# Fitting a nanobody to an acidic helical surface

A protein surface rich in aspartate and glutamate poses a chemical problem. Its carboxylates are well solvated, so a binder that covers them must make up for the displaced water with hydrogen bonds or salt bridges, while also fitting the nonpolar groups between them. The target here, a barstar (barnase inhibitor) domain-containing protein from Campylobacter, presents such a surface, mostly on helices.

Target sequence: MKTITLNGAKMREETAAFEYLARKFGLDPDVKNLDALYDALGEINEATQINLKNRAALSALGGYADDLIAVFTDLAEENERVKFDILS

Starting nanobody: EVQLVESGGGLVQPGGSLRLSCAASGFTFSSYIMSWVRQAPGKGLEWIGRILKKGSTRYNPSLQSLVTISRDNSKNTLYLQMNSLRAEDTATYYCARGGWVTIESIDYWGQGTTVTVSS

In silico complex, binder last:
């Protein structure tokens, strides 16, 4: 089981969020929108627990925050090897 | 040899309803997210919504009260139900593979079917 914990405080701006996520998941630096992110994370083929802490800090993204969280909820719904939890 | 073929377009009166179909072939339909996109005359592409492999949907907020996307994986068919149609819904409607919330991840497009809303 691989565990990846995401810090909402590192994702207060869109460009910063994608740079952070690319580093945490080892993604191609060309991943810079939500569709690309969803597709890239769809390649996960090992048991992976994804945690989000400091969810409230994502409010800096406005309505984009809900879309970003939806990447992970959709990923976990579609991929039985992935689990997603919001810790705080 | 991926093919997406839309049908069900045509002329409809304001306030009317229409269901579009998209027949998919050349790939494992049940393994892909699918979307609908439209383009009104003289306008850009507008993502309508998408449906995940297991049936979860998400819609463009400006359209969500007008549309319902469904799929029948046993028939390799994607559907778009449209209700309470207005003249501004006149467009070519495209079936597409991909498109989680934008058109950026779409890799195959249908030819489109034209819907005209006119009295």
């Amino acid at each position: 089981m691989k565990t990846i914990t995401l810090n909402g405080a590192k994702m207060r701006e869109e460009t910063a969020a994608f740079e952070y996520l690319a580093r945490k998941f080892g993604l191609d630096p060309d991943v810079k929108n939500l569709d690309a992110l969803y597709d890239a994370l769809g390649e996960i083929n090992e048991a992976t627990q994804i945690n989000l802490k400091n969810r409230a800090a994502l409010s800096a993204l406005g309505g984009y925050a809900d879309d970003l969280i939806a990447v992970f909820t959709d990923l976990a719904e579609e991929n039985e090897r992935v689990k997603f939890d919001i810790l705080s | 040899e991926v093919q997406l073929v839309e049908s069900g377009g045509g002329l409809v009166q304001p306030g009317g309803s229409l269901r579009l179909s998209c027949a998919a072939s050349g790939f494992t339909f049940s393994s892909y997210i699918m979307s609908w996109v439209r383009q009104a005359p003289g306008k850009g592409l507008e993502w309508i919504g998408r449906i995940l492999k297991k049936g979860s949907t998400r819609y463009n907020p400006s359209l969500q009260s007008l549309v319902t996307i469904s799929r029948d994986n046993s028939k390799n068919t994607l559907y778009l139900q449209m209700n309470s149609l207005r003249a501004e819904d006149t467009a070519t409607y495209y079936c597409a593979r991909g498109g989680w919330v934008t058109i950026e991840s779409i890799d195959y497009w249908g030819q489109g079917t034209t819907v005209t809303v006119s009295s």

Residues are numbered sequentially along each chain, not by an antibody scheme. All structures and binding outcomes here are computed predictions, not measurements.

In the starting model, the binder's CDR2 region supplies salt bridges, from R50, K54 and R58 to target D74, E80 and D67 respectively. Its CDR3 loop hydrogen-bonds to target D35 and lays W100 against the helices. Each trial is compared with the current lead, the best design so far.

## Trial 1: E to Y at position 104

Replacing E with Y at position 104 leaves predicted binding about the same. Either CDR3 side chain only grazes target N33 and D35, so removing the negative charge brings no new interaction. The starting design remains the current lead.

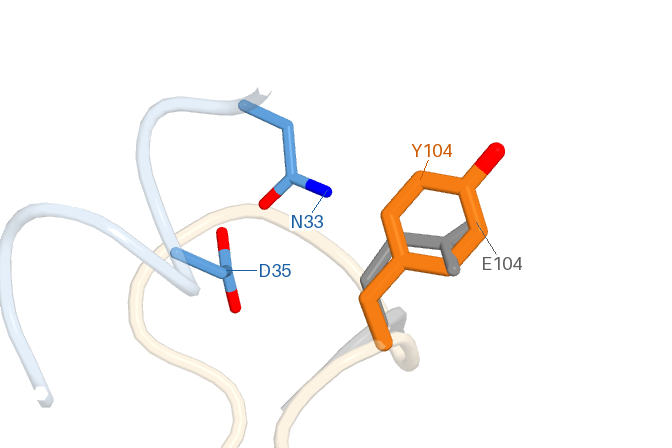
E to Y at position 104, with the old side chain in gray, the new one in orange and target N33 and D35 in blue. In every panel, a dashed line is a polar contact in that particular model; a bond that most other predictions lack is treated as absent in the text.

## Trial 2: S to N at position 56

The predicted effect of S to N at position 56 is neutral, and serine stays. In CDR2, serine scarcely reaches target E77, whereas the longer asparagine rests against it and forms a hydrogen bond. Binder R58 also gains a salt bridge to target D74. These polar contacts may only repay the cost of displacing water.

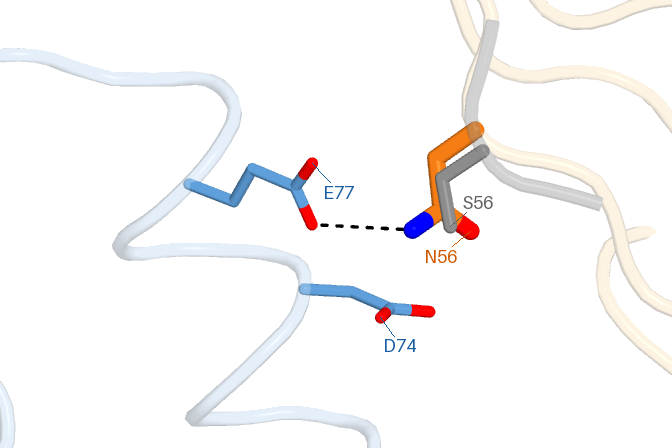
S to N at position 56, beside target D74 and E77.

## Trial 3: W to V at position 100

With W changed to V at position 100, the nanobody is expected to be a weaker binder. Tryptophan lies against target L34, Y38, A70, V71 and D74 and donates a hydrogen bond to D74. The variant cannot be placed reliably, but valine is probably too small to cover this patch, and its side chain has no donor.

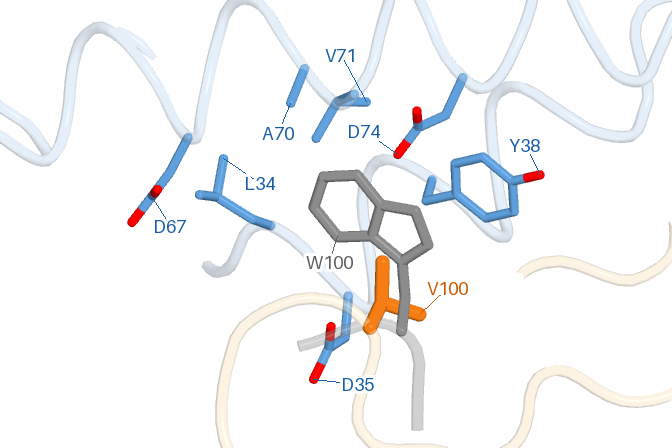
W to V at position 100, among target L34, Y38, A70, V71 and D74.

## Trial 4: I to E at position 33

Changing I to E at position 33 has a negative predicted effect. This CDR1 isoleucine only brushes target Y38, and the variant yields no dependable structure. One plausible explanation is that an added carboxylate is unwelcome so near an acidic surface.

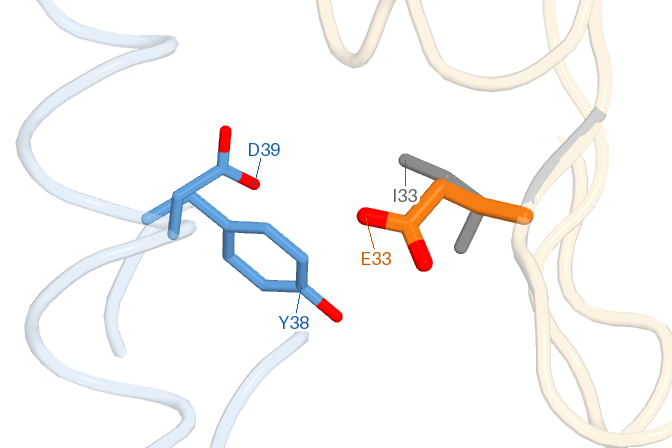
I to E at position 33, near target Y38 and D39.

## Trial 5: S to Y at position 105

Weaker binding is predicted for S to Y at position 105. The small CDR3 serine sits against target D35 and hydrogen-bonds to it. Tyrosine carries its hydroxyl on a bulky ring that may not fit there, although the variant's placement is too uncertain to confirm this.

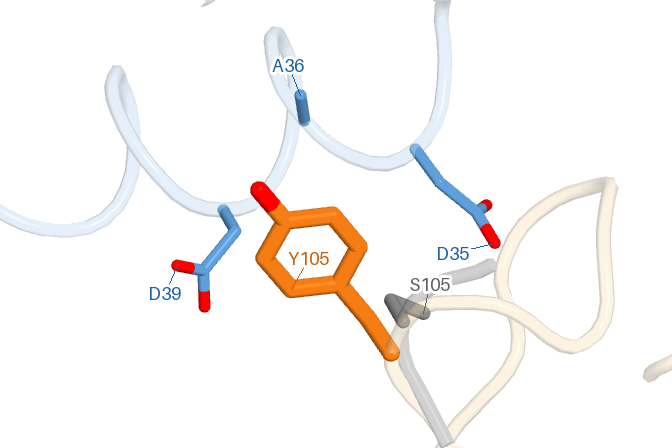
S to Y at position 105, with target D35, A36 and D39.

## Trial 6: V to I at position 101

Replacing V with I at position 101 is expected to give a much stronger binder, which becomes the current lead. The backbone hydrogen bond to target D35 persists, while side-chain packing shifts from target L34 to D67. Isoleucine's extra carbon may fill the space more snugly, though this modest change in contacts does not fully explain so large a gain.

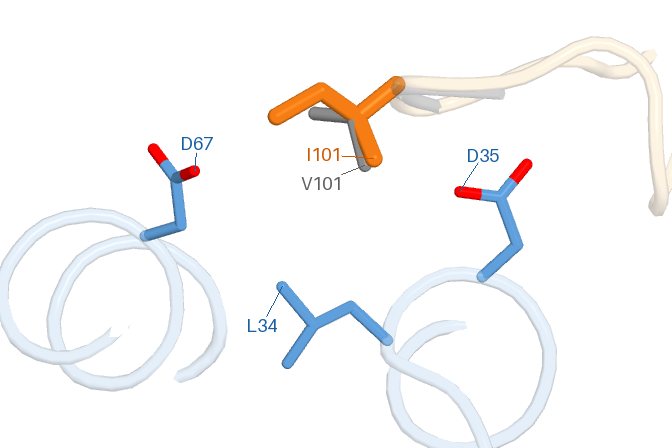
V to I at position 101, alongside target L34, D35 and D67.

## Trial 7: W to L at position 100

The predicted effect of W to L at position 100 is strongly negative, so tryptophan stays. No trustworthy arrangement emerges for the variant. Leucine is larger than the valine tried earlier, but it too lacks a flat ring and a donor for target D74, suggesting that hydrophobicity alone is insufficient.

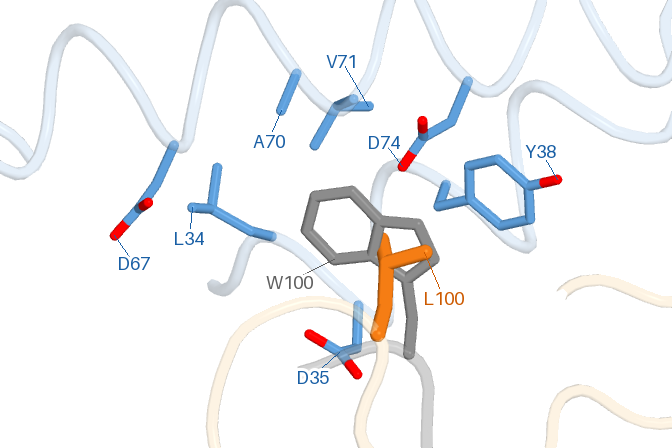
W to L at position 100, among target L34, Y38, A70, V71 and D74.

## Trial 8: T to S at position 102

Changing T to S at position 102 has a positive predicted effect, and S102 joins I101 in the current lead. Both threonine and serine hydrogen-bond to target D35 through backbone and hydroxyl. Nearby, binder S105 gains a backbone hydrogen bond to D35 as W100 loses its own. Removing the methyl group may let this version of the loop settle differently around the carboxylate.

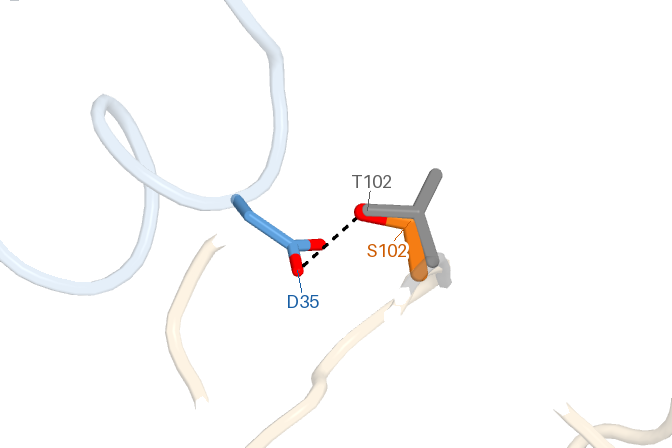
T to S at position 102, next to target D35.

## Trial 9: L to R at position 52

A much weaker binder is expected from L to R at position 52, and leucine is kept. This CDR2 leucine rests on target D74 and E78. Arginine preserves that packing, adds salt bridges to target D74, E77 and E78, and hydrogen-bonds to the D74 backbone. However, binder K53 and K54 lose their backbone hydrogen bonds to E78. The new charge pairs apparently cannot compensate for disturbing the way the loop sits.

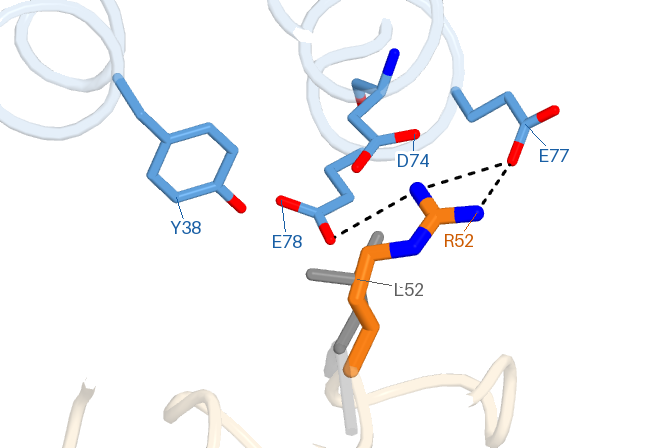
L to R at position 52, with target Y38, D74, E77 and E78.

## Trial 10: W to Y at position 100

With W replaced by Y at position 100, the design is expected to be a stronger binder, and the current lead now carries Y100, I101 and S102. Tyrosine retains packing against target Y38, V71 and D74 and the hydrogen bond to D74. It gives up packing on target L34 and A70 but hydrogen-bonds to the A70 backbone. It also lies against target D35 and regains the backbone hydrogen bond there, while binder S105 loses its equivalent. A ring tipped with a hydroxyl seems well matched to this partly polar patch.

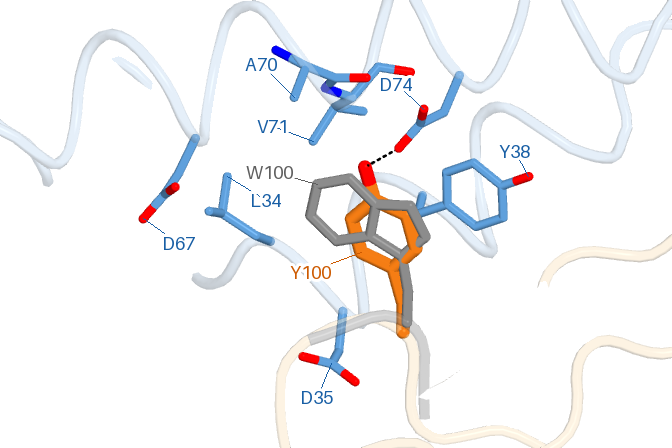
W to Y at position 100, among target L34, D35, Y38, A70, V71 and D74.

## Trial 11: Y to G at position 100

Predicted binding falls sharply with Y to G at position 100. Glycine has no side chain to meet target Y38, A70, V71 or D74, and it may also loosen the loop. This is an inference, since the variant has no reliably modelled complex.

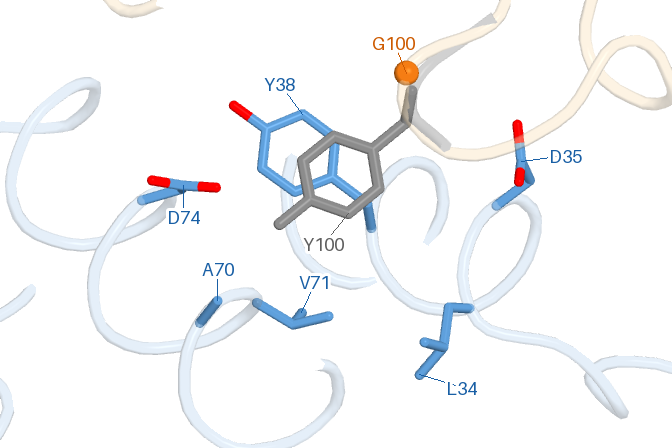
Y to G at position 100, with the variant laid onto the earlier design's pose near target Y38, A70, V71 and D74.

## Trial 12: S to T at position 102

Reverting S to T at position 102 makes no appreciable predicted difference, so serine remains. The hydrogen bonds to target D35 persist, although binder E104 no longer packs against it. Serine's earlier advantage arose with W100 in place, which suggests that the preference depends on the surrounding loop.

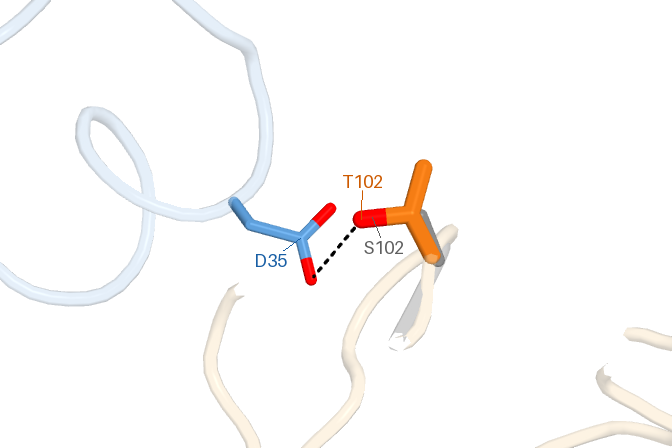
S to T at position 102, next to target D35.

## Trial 13: E to H at position 104

The design with E changed to H at position 104 is expected to bind about as well as the current lead, which is retained. Glutamate by now hydrogen-bonds to target N33 and rests against D35, while histidine keeps only the D35 contact. Together with the earlier tyrosine replacement, this suggests that the side chain here contributes little.

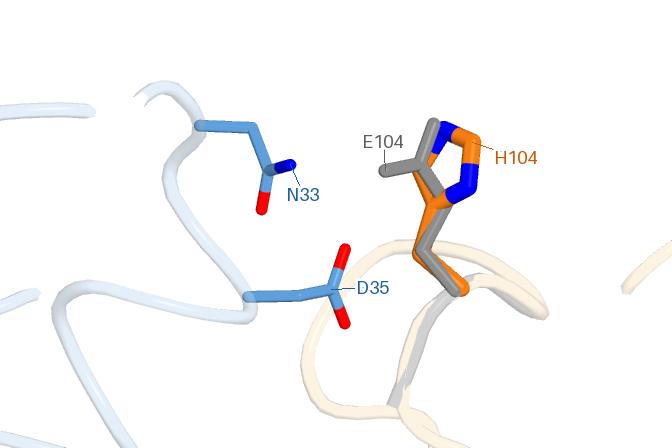
E to H at position 104, beside target N33 and D35.

## Trial 14: Y to L at position 100

Replacing Y with L at position 100 has a large negative predicted effect. As before, the leucine variant cannot be positioned with confidence. The likely cost is the loss of both the ring against target Y38 and V71 and the hydroxyl that reaches target A70 and D74.

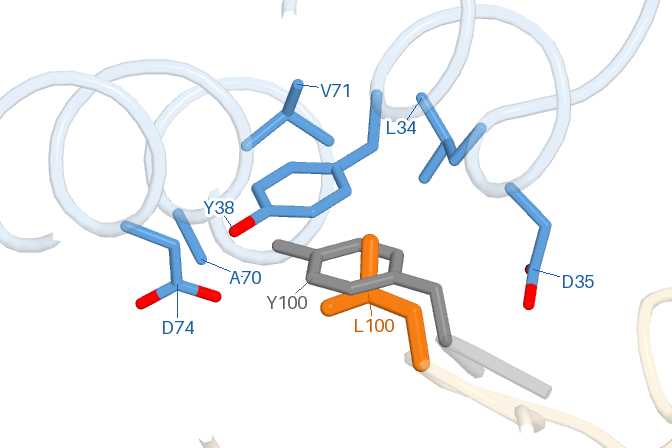
Y to L at position 100, among target L34, Y38, A70, V71 and D74.

## Trial 15: Y to F at position 100

Changing Y to F at position 100 is expected to give a much weaker binder. Phenylalanine preserves the ring's packing and the backbone hydrogen bond to target D35, but loses the hydrogen bonds to target A70 and D74. Binder R58 also switches its salt bridge from target D67 to D74, and I101 loses the contact with target L34 that it makes in the current lead. Because only the hydroxyl is removed, this is the clearest evidence that it matters, probably by satisfying polar groups that the ring covers.

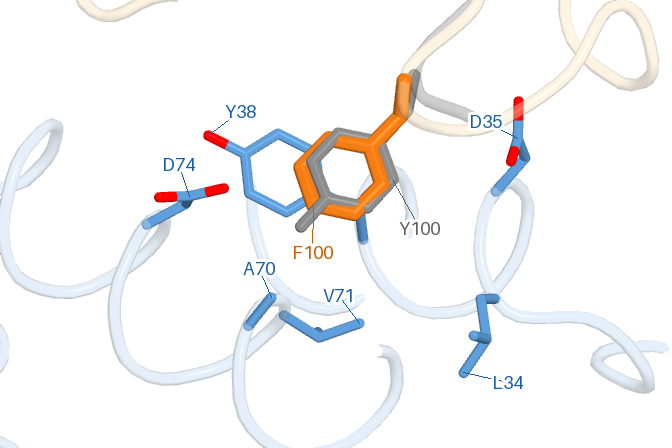
Y to F at position 100, with target L34, D35, Y38, A70, V71 and D74.

## Trial 16: S to R at position 56

The predicted effect of S to R at position 56 is negative, and serine stays. Where serine only skims target D74 and E77, arginine forms a salt bridge to D74 and leans on E77. Meanwhile, binder K53 loses its packing against target E78. Since binder R50 already pairs with D74, another arginine may add too little to offset that disturbance.

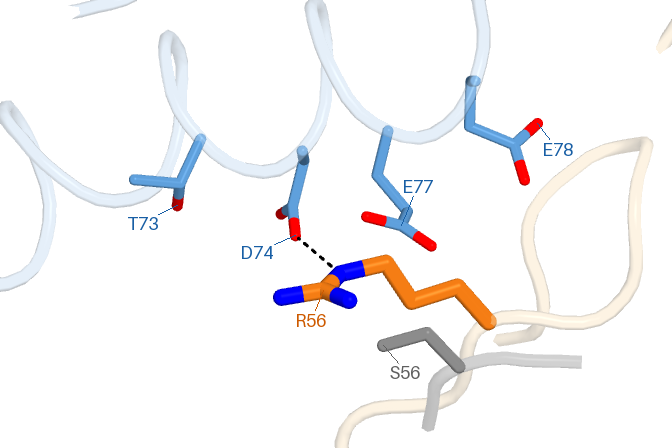
S to R at position 56, near target T73, D74, E77 and E78.

## The final design and what the target favors

The best design overall carries W to Y at position 100, V to I at position 101 and T to S at position 102. It is expected to be a much stronger binder than the starting nanobody, and its interface is modelled with confidence.

Final sequence: EVQLVESGGGLVQPGGSLRLSCAASGFTFSSYIMSWVRQAPGKGLEWIGRILKKGSTRYNPSLQSLVTISRDNSKNTLYLQMNSLRAEDTATYYCARGGYISIESIDYWGQGTTVTVSS

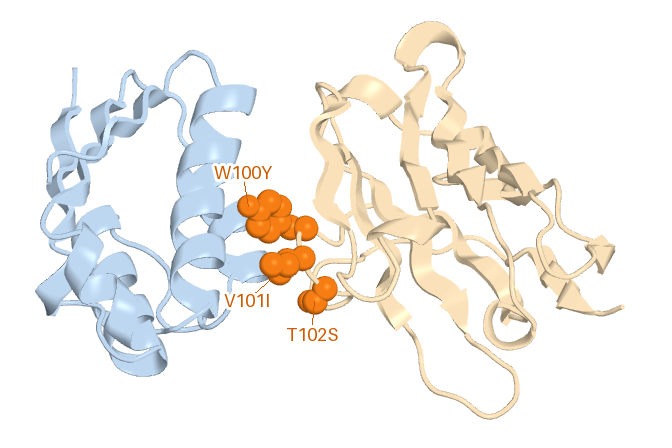
The final complex, with the target in pale blue, the binder in pale orange and the side chains that differ from the start as orange spheres.

The predictions favor a CDR3 that combines close packing with hydrogen bonding. Binder position 100 calls for an aromatic ring bearing a donor for target D74, with tyrosine preferred to tryptophan. Isoleucine is favored over valine at 101, between target L34 and D67. Small hydroxyl residues suit the positions around target D35: serine at 105, and serine or threonine at 102 once Y100 is present. Position 104 tolerates the replacements tried.

In CDR2, the predictions favor keeping L52 and the backbone hydrogen bonds from K53 and K54 to target E78. The salt bridges from binder R50, K54 and R58 persist in the final model, although no trial replaces these residues.

The choices to avoid, by the same predictions, are glycine, valine, leucine or phenylalanine at binder position 100, glutamate at 33, tyrosine at 105 and arginine at 52 or 56. Even on this acidic target, extra salt bridges bring no predicted benefit where they come at the expense of existing contacts.